User: How can a binder grip a site where exposed hydrophobic side chains sit among acids and backbone groups that need polar partners? The target is the antitoxin HicB from Auritidibacter, and the design is a 94-residue minibinder.

Target sequence: MSAYTAIARRWSGGWEIHVTDLGVTQARTLAAAEQQAADYIETLTGEAPVAVTDTPDLGELGSKVVQARKLSQDAAEAQARAASEIRGAVAELRSQGLSVTDIAAILGVSRGRVSQLTTGPHEEKAAA

Starting binder: SEEAKRILEEGGKELSKLEEKFNSVEDLDEKRQILLKINDKLYELSKQIGYPEKDANIAVIRDVLENRPLTKKQFDTILNVAQGIFGKMVEFAN

The predicted pose of the binder on its target:
């Protein structure tokens, strides 16, 4: 199955669909654009079935969307890093002999939350 | 341009009639001939308003219509492309 790339640009009649190296078709909605591009390619080339990846081109708004998505991704990564660092800190405090109660007080969280942060290897007991 | 807008207004009426006929016939050979007429009209309009041929895909559509057996769905797809080309000409003239 041949794969094609298309870029959808907004215009007064809906979405203009530029199929890379093949030409232009159109759809009224972005949701219809991939199927319309596939139909266009099949009609022009005789190939079937074809796969189309259709990407909307939003112009200047596109850079704002990309930046907003990057900020969201950066925030998620920061939260994941903070969670990892907190789990590491809890593990180290436990290894130094601090109680769950004291760790909870240090972190400003419940003892249940400290227990969640230690859900990795439970080294609480060895039958030695 | 005022002249391009007038040309496209008149051409649009003719294209609408051809589209209505296309939708009213069942015979695939008749559909093909109607699409060829639509394609011819689009070519004439593009020349009259100075629309760049590289943006029109008019020759590609004609080649497909002349050289390949096509299904009903494929004729419908070509009509959709033709409608888009006309829309782009209207946008170009404005």

Reply: It has to cover the nonpolar surfaces while replacing the hydrogen bonds that polar groups lose with water. The target offers a helix bearing Asp39, Tyr40, Thr43 and Leu44, strands bearing Glu16 and Leu22 through Gln26, and Trp11 on a loop. The binder faces these with its third and fourth helices and the loop between them. All structures and outcomes here are computed predictions, not laboratory measurements.

User: What does p.Lys73Glu + p.Glu91Met do to the starting binder?

Reply: The pair is predicted to weaken binding. On the fourth helix, Lys73 forms a salt bridge with target Asp39, and Glu91 lies against target Trp11. The variant cannot be placed reliably. An acid facing Asp39 plausibly causes repulsion, but this trial does not separate the mutations.

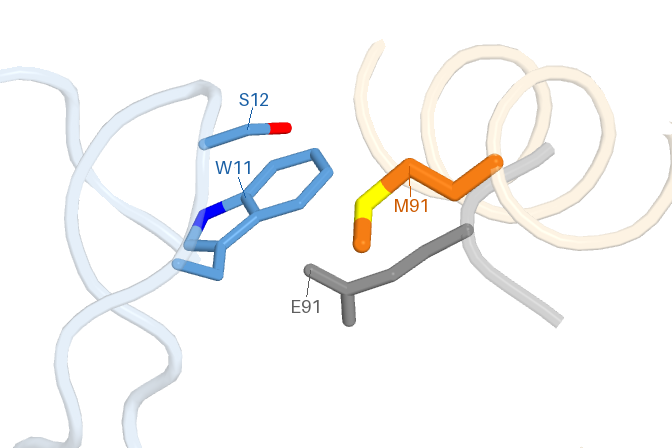
The mutation p.Glu91Met near target Trp11 and Ser12, with the old side chain gray, the new one orange and target residues blue. Throughout, dashed lines are the polar contacts of just the one model drawn; the text goes by what most predictions agree on, which may be fewer bonds.

User: What about p.Val64Leu?

Reply: Predicted binding is essentially unchanged. Either side chain reaches target Leu44 from the third helix. Elsewhere, binder Thr77 and Asn80 gain contacts, while binder Lys88 loses its touch on target Trp11. The starting design remains the current lead.

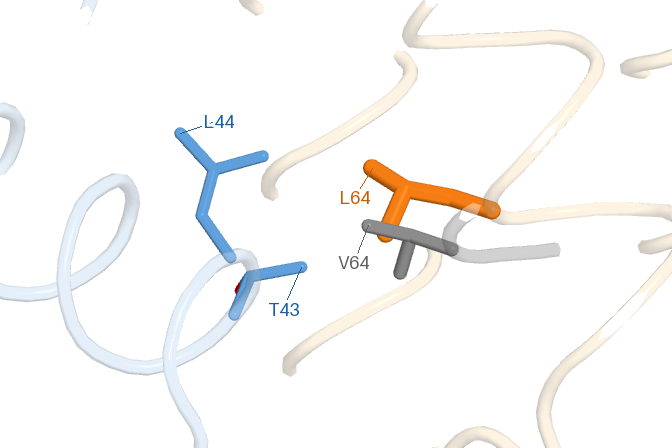
Binder p.Val64Leu beside target Thr43 and Leu44.

User: And an aromatic ring there, in p.Val64Phe + p.Glu91Leu?

Reply: This is a poorer predicted binder. It replaces residues touching target Leu44 and Trp11, and no dependable arrangement emerges. Phenylalanine may be too bulky where leucine is tolerated, though the mutation at 91 could also be responsible.

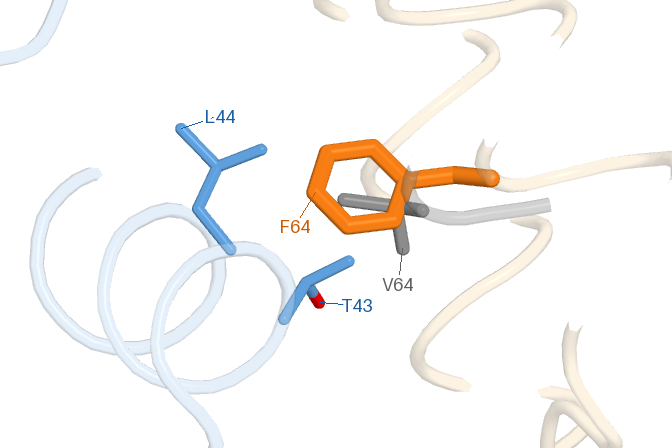
Binder p.Val64Phe with target Thr43 and Leu44.

User: How does p.Asn57Leu + p.Lys88Asp fare?

Reply: It is expected to hurt. Asn57, on the third helix, hydrogen-bonds to target Tyr40, while Lys88, on the fourth, touches target Trp11 and forms a salt bridge with Glu16. The new geometry is uncertain, but leucine cannot supply that hydrogen bond, and aspartate may repel Glu16.

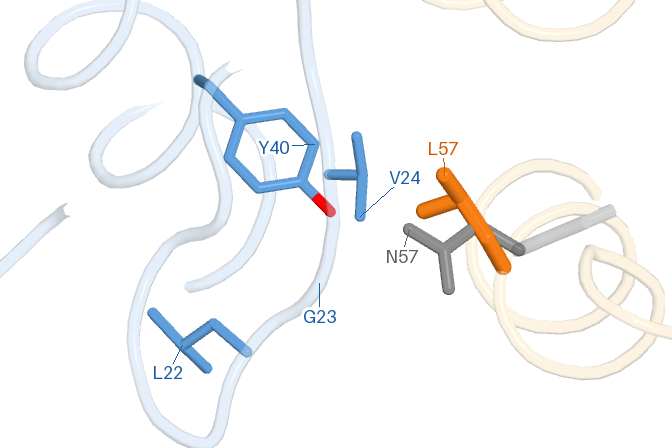
Binder p.Asn57Leu, overlaid on the earlier design's pose, near target Val24 and Tyr40.

User: What happens with p.Gln74Phe + p.Gly87Phe?

Reply: Together they are predicted to diminish binding. Both sit on the fourth helix, where Gln74 rests against target Thr43 and Gly87 only grazes target Trp11. The rings might crowd the interface, but without a trustworthy model of the complex, that is conjecture.

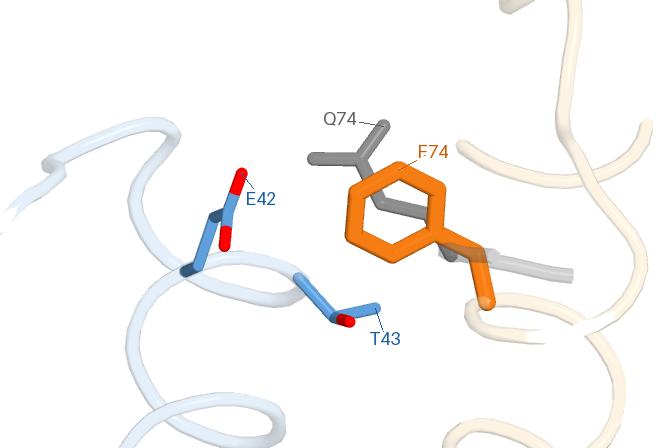
Binder p.Gln74Phe near target Glu42 and Thr43.

User: Does p.Asn80Gln change anything?

Reply: It is expected to make little difference, and is not kept. Asn80, on the fourth helix, hydrogen-bonds to target Gln26 through both side chain and backbone. Glutamine retains the amide, but its placement is unresolved, so contacts do not explain the tie.

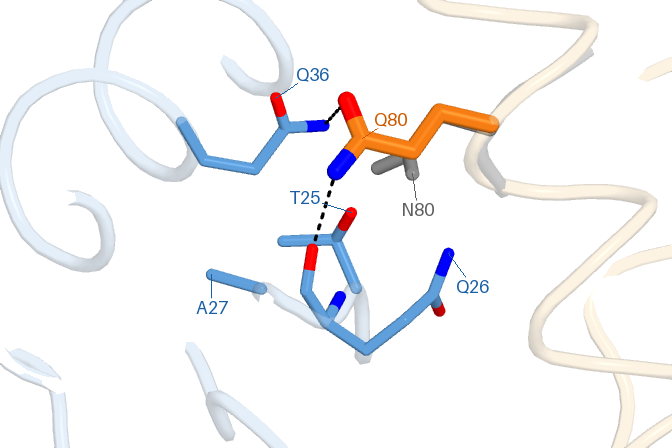
Binder p.Asn80Gln among target Thr25, Gln26 and Gln36.

User: And the combination p.Arg68His + p.Asn80Gln?

Reply: Predicted binding weakens. From the binder's loop, Arg68 hydrogen-bonds to the backbone of target Thr43 and Leu44 and leans on Leu44. Because p.Asn80Gln alone is about neutral, suspicion falls on histidine, which may be too short to make those bonds. The variant's structure is too uncertain to confirm this.

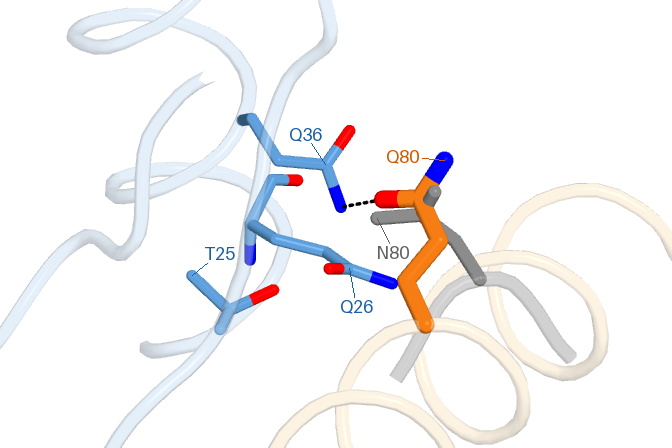
Binder p.Asn80Gln beside target Thr25, Gln26 and Gln36.

User: What comes of p.Gln74Thr + p.Gly84Asp?

Reply: The result is a poorer predicted binder, with no well-defined fit. In the current lead, Gln74 contacts target Thr43, and Gly84, farther along the fourth helix, brushes target Trp11 and Gln26. Threonine may lack reach, or aspartate may be costly to bury.

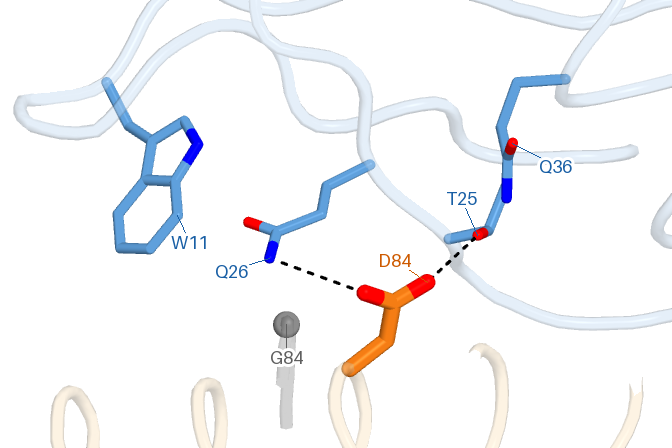
Binder p.Gly84Asp near target Trp11 and Gln26.

User: How about p.Ala56Pro + p.Val60His?

Reply: This pair is predicted to boost binding, and the variant becomes the current lead. On the third helix, Ala56 has no stable target contact, whereas proline lightly touches target Leu22. Histidine keeps valine's contact with target Leu44, and binder Asn80 gains a hydrogen bond to target Thr25. A subtle reseating of the binder could explain the gain, but neither mutation can be credited alone.

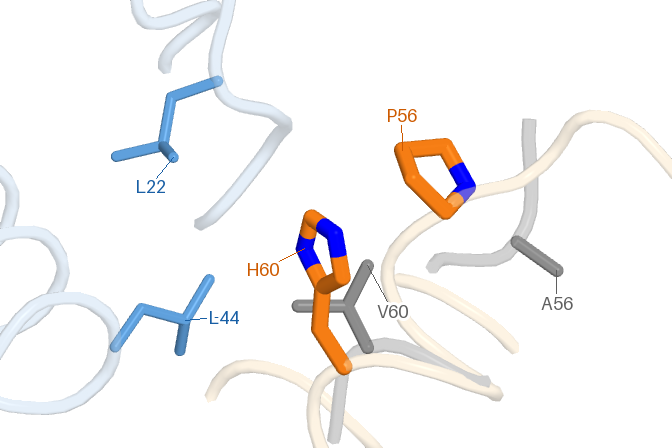
Binder p.Ala56Pro + p.Val60His with target Leu22 and Leu44.

User: On that background, what does p.Asn57Gln + p.Gln74Glu do?

Reply: Predicted binding stays about level, so the current lead stands. Like Asn57 in this background, Gln57 hydrogen-bonds to target Tyr40 and the Val24 backbone, though its packing shifts from Tyr40 to Val24. Glu74 still meets target Thr43, and binder Lys54 gains a salt bridge to target Glu16, with no net benefit.

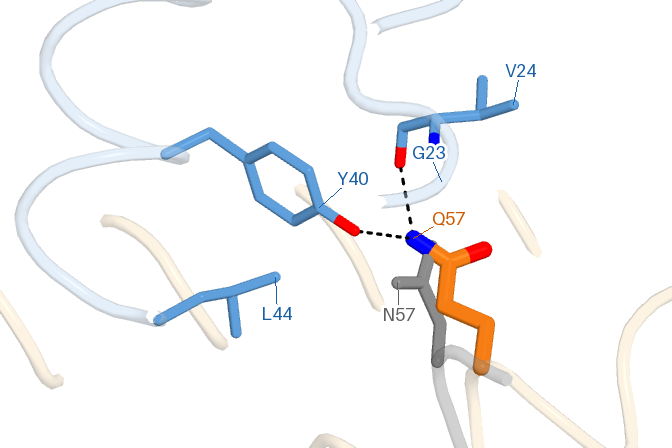
Binder p.Asn57Gln near target Gly23, Val24 and Tyr40.

User: And p.Asn57Gln by itself?

Reply: It is expected to help, and joins the current lead. Glutamine keeps the hydrogen bonds to the target's Val24 backbone and Tyr40, and now lies against Gly23. Its extra methylene may let the amide span strand and helix more comfortably. The comparison also suggests that p.Gln74Glu cancels this benefit in the previous trial, perhaps by bringing negative charge to an acidic helix.

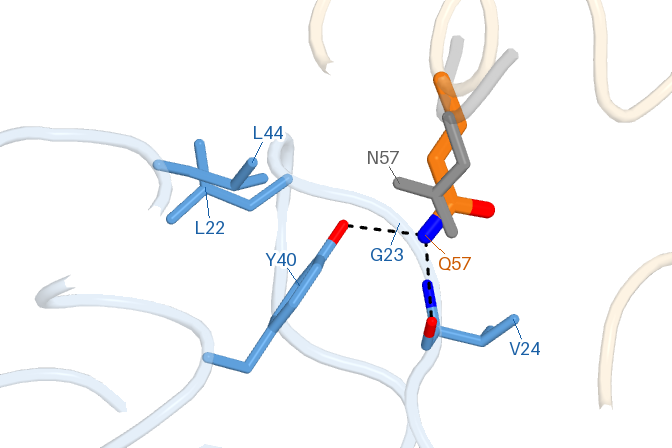
Binder p.Asn57Gln among target Leu22, Gly23, Val24 and Tyr40.

User: What is the effect of p.Val81Ile?

Reply: It is predicted to weaken binding sharply. Val81, on the fourth helix, nestles against target Thr25 and Tyr40, where strand meets helix. Isoleucine adds just one carbon, yet the complex no longer has a reliable predicted geometry, which suggests very little spare room.

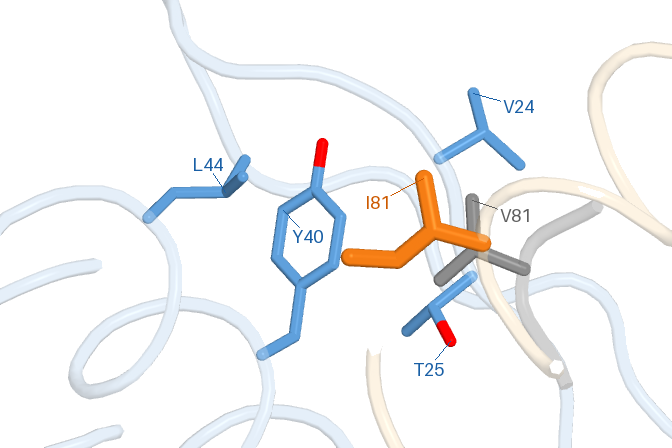
Binder p.Val81Ile beside target Thr25 and Tyr40.

User: How does p.His60Tyr + p.Arg68His compare?

Reply: This combination is expected to hurt. Tyr60 preserves the contact with target Leu44, but His68 only skims that residue and loses arginine's hydrogen bonds to the Thr43 and Leu44 backbone. That loss is the likelier cause, consistent with the earlier histidine trial, although tyrosine may contribute.

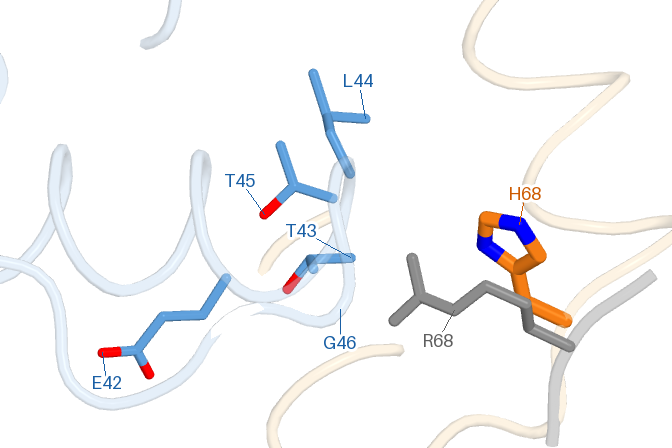
Binder p.Arg68His near target Thr43, Leu44 and Thr45.

User: What about p.Gln57Tyr?

Reply: That makes a far poorer predicted binder, whose position on the target is unclear. Gln57 touches target Gly23 and links the Val24 backbone with Tyr40. A rigid phenol probably cannot fit there and reproduce the bonds that either amide makes.

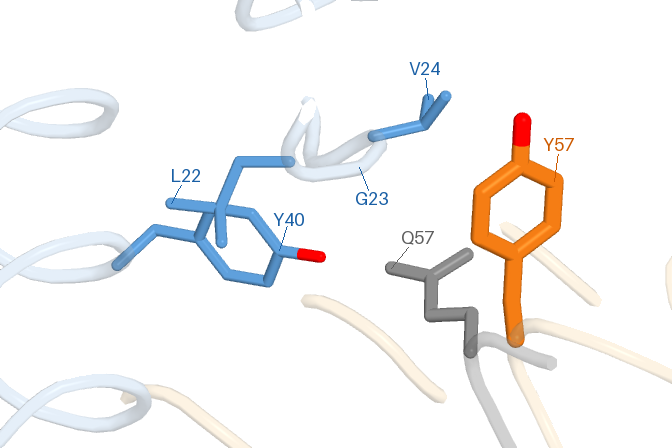
Binder p.Gln57Tyr with target Gly23, Val24 and Tyr40.

User: And p.His60Tyr + p.Arg68Lys?

Reply: Binding is predicted to diminish greatly. His60's contact with target Leu44 and Arg68's bonds to the target backbone have no clearly modelled replacements. With Tyr60 common to both variants, lysine fares worse than histidine, so positive charge alone seems insufficient. Arginine's broad guanidinium group can donate to neighboring carbonyls in a way lysine may not match.

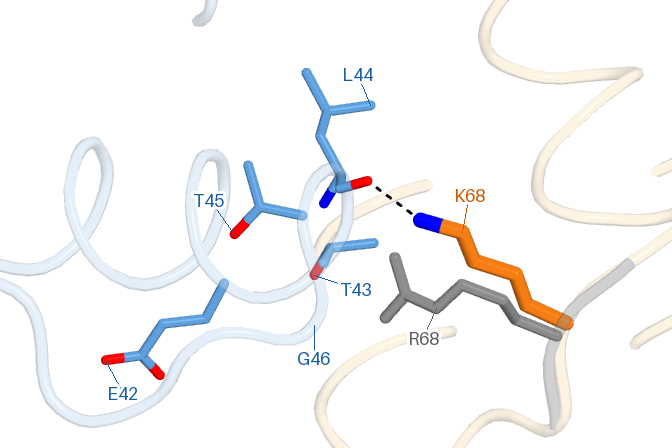
Binder p.Arg68Lys near target Thr43, Leu44 and Thr45.

User: What does p.Gly84Tyr + p.Lys88Met do?

Reply: It is predicted to strengthen binding greatly, and both mutations enter the current lead. Where glycine scarcely reaches the target, Tyr84 lies against target Trp11, Glu16, Val24 and Gln26 and hydrogen-bonds to Glu16. Met88 gives up lysine's salt bridge to that acid but stays against Trp11. Tyrosine plausibly fills a gap while giving Glu16 a new polar partner, though the two contributions are not isolated.

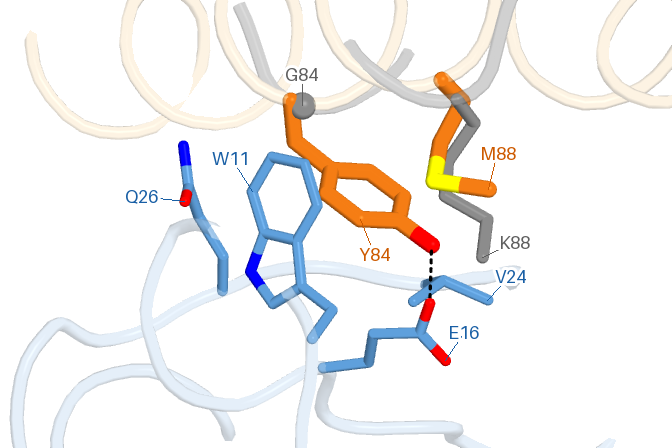
Binder p.Gly84Tyr + p.Lys88Met with target Trp11, Glu16, Val24 and Gln26.

User: How does p.Val64Leu + p.Gln74Glu turn out?

Reply: It is expected to hurt, and is not kept. Leu64 only grazes target Thr43 and Leu44, where valine sits against Leu44, while Glu74 maintains the Thr43 contact. Binder Lys73, Asn80 and Glu91 gain polar contacts with target Glu42, Gln36 and Ser12, respectively, but binder Gln57 and Val81 lose their packing against target Gly23 and Thr25. Given the earlier neutral result for leucine, the added acid may be the liability, although the background now differs.

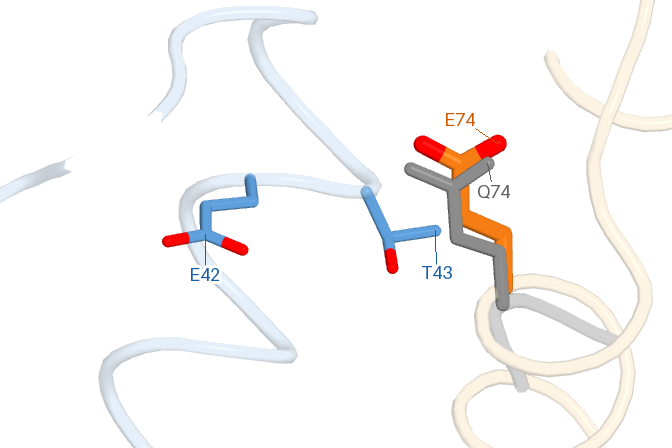
Binder p.Gln74Glu beside target Glu42 and Thr43.

User: Which design comes out best overall?

Reply: The one carrying p.Ala56Pro + p.Asn57Gln + p.Val60His + p.Gly84Tyr + p.Lys88Met. It is a far better predicted binder than the starting design, and its interface is modelled with confidence.

Final sequence: SEEAKRILEEGGKELSKLEEKFNSVEDLDEKRQILLKINDKLYELSKQIGYPEKDPQIAHIRDVLENRPLTKKQFDTILNVAQYIFGMMVEFAN

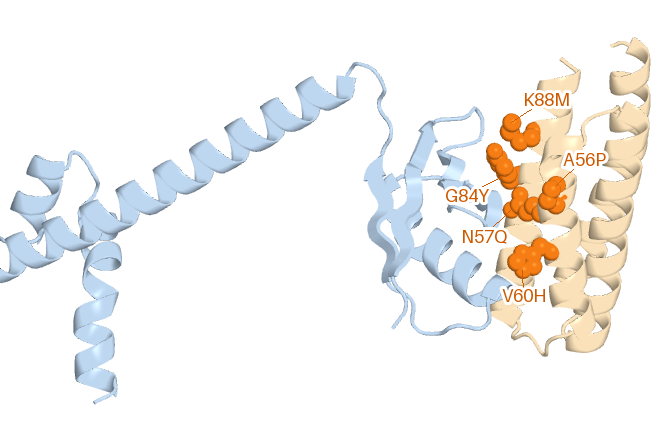
The whole final complex, with the target pale blue, the binder pale orange and side chains that differ from the start as orange spheres.

User: So what does this target want from a binder?

Reply: The predictions favor close packing combined with well-placed hydrogen bonds. Around target Trp11 and Glu16, that means an aromatic donor, tyrosine, at binder position 84 together with a flexible nonpolar methionine at 88, while binder Glu91 meets target Trp11 and Ser12. Between the target's strand and helix, they favor glutamine's long amide at 57 and a compact valine at 81, with binder Asn80 bonding to target Thr25 and Gln26.

Along the target helix, the favored binder covers Leu44 with Val64 and His60, the latter introduced together with Pro56. Binder Arg68 donates hydrogen bonds to the target backbone, Lys73 pairs with target Asp39, and the binder's uncharged Gln74, Thr77 and Ile78 supply further packing.

The clearest things to avoid are extra bulk at 81 and an aromatic ring at 57. With less certainty, since the evidence comes from paired mutations, the predictions also disfavor replacing Arg68 or placing acids at 73, 74, 84 or 88, opposite an already acidic surface.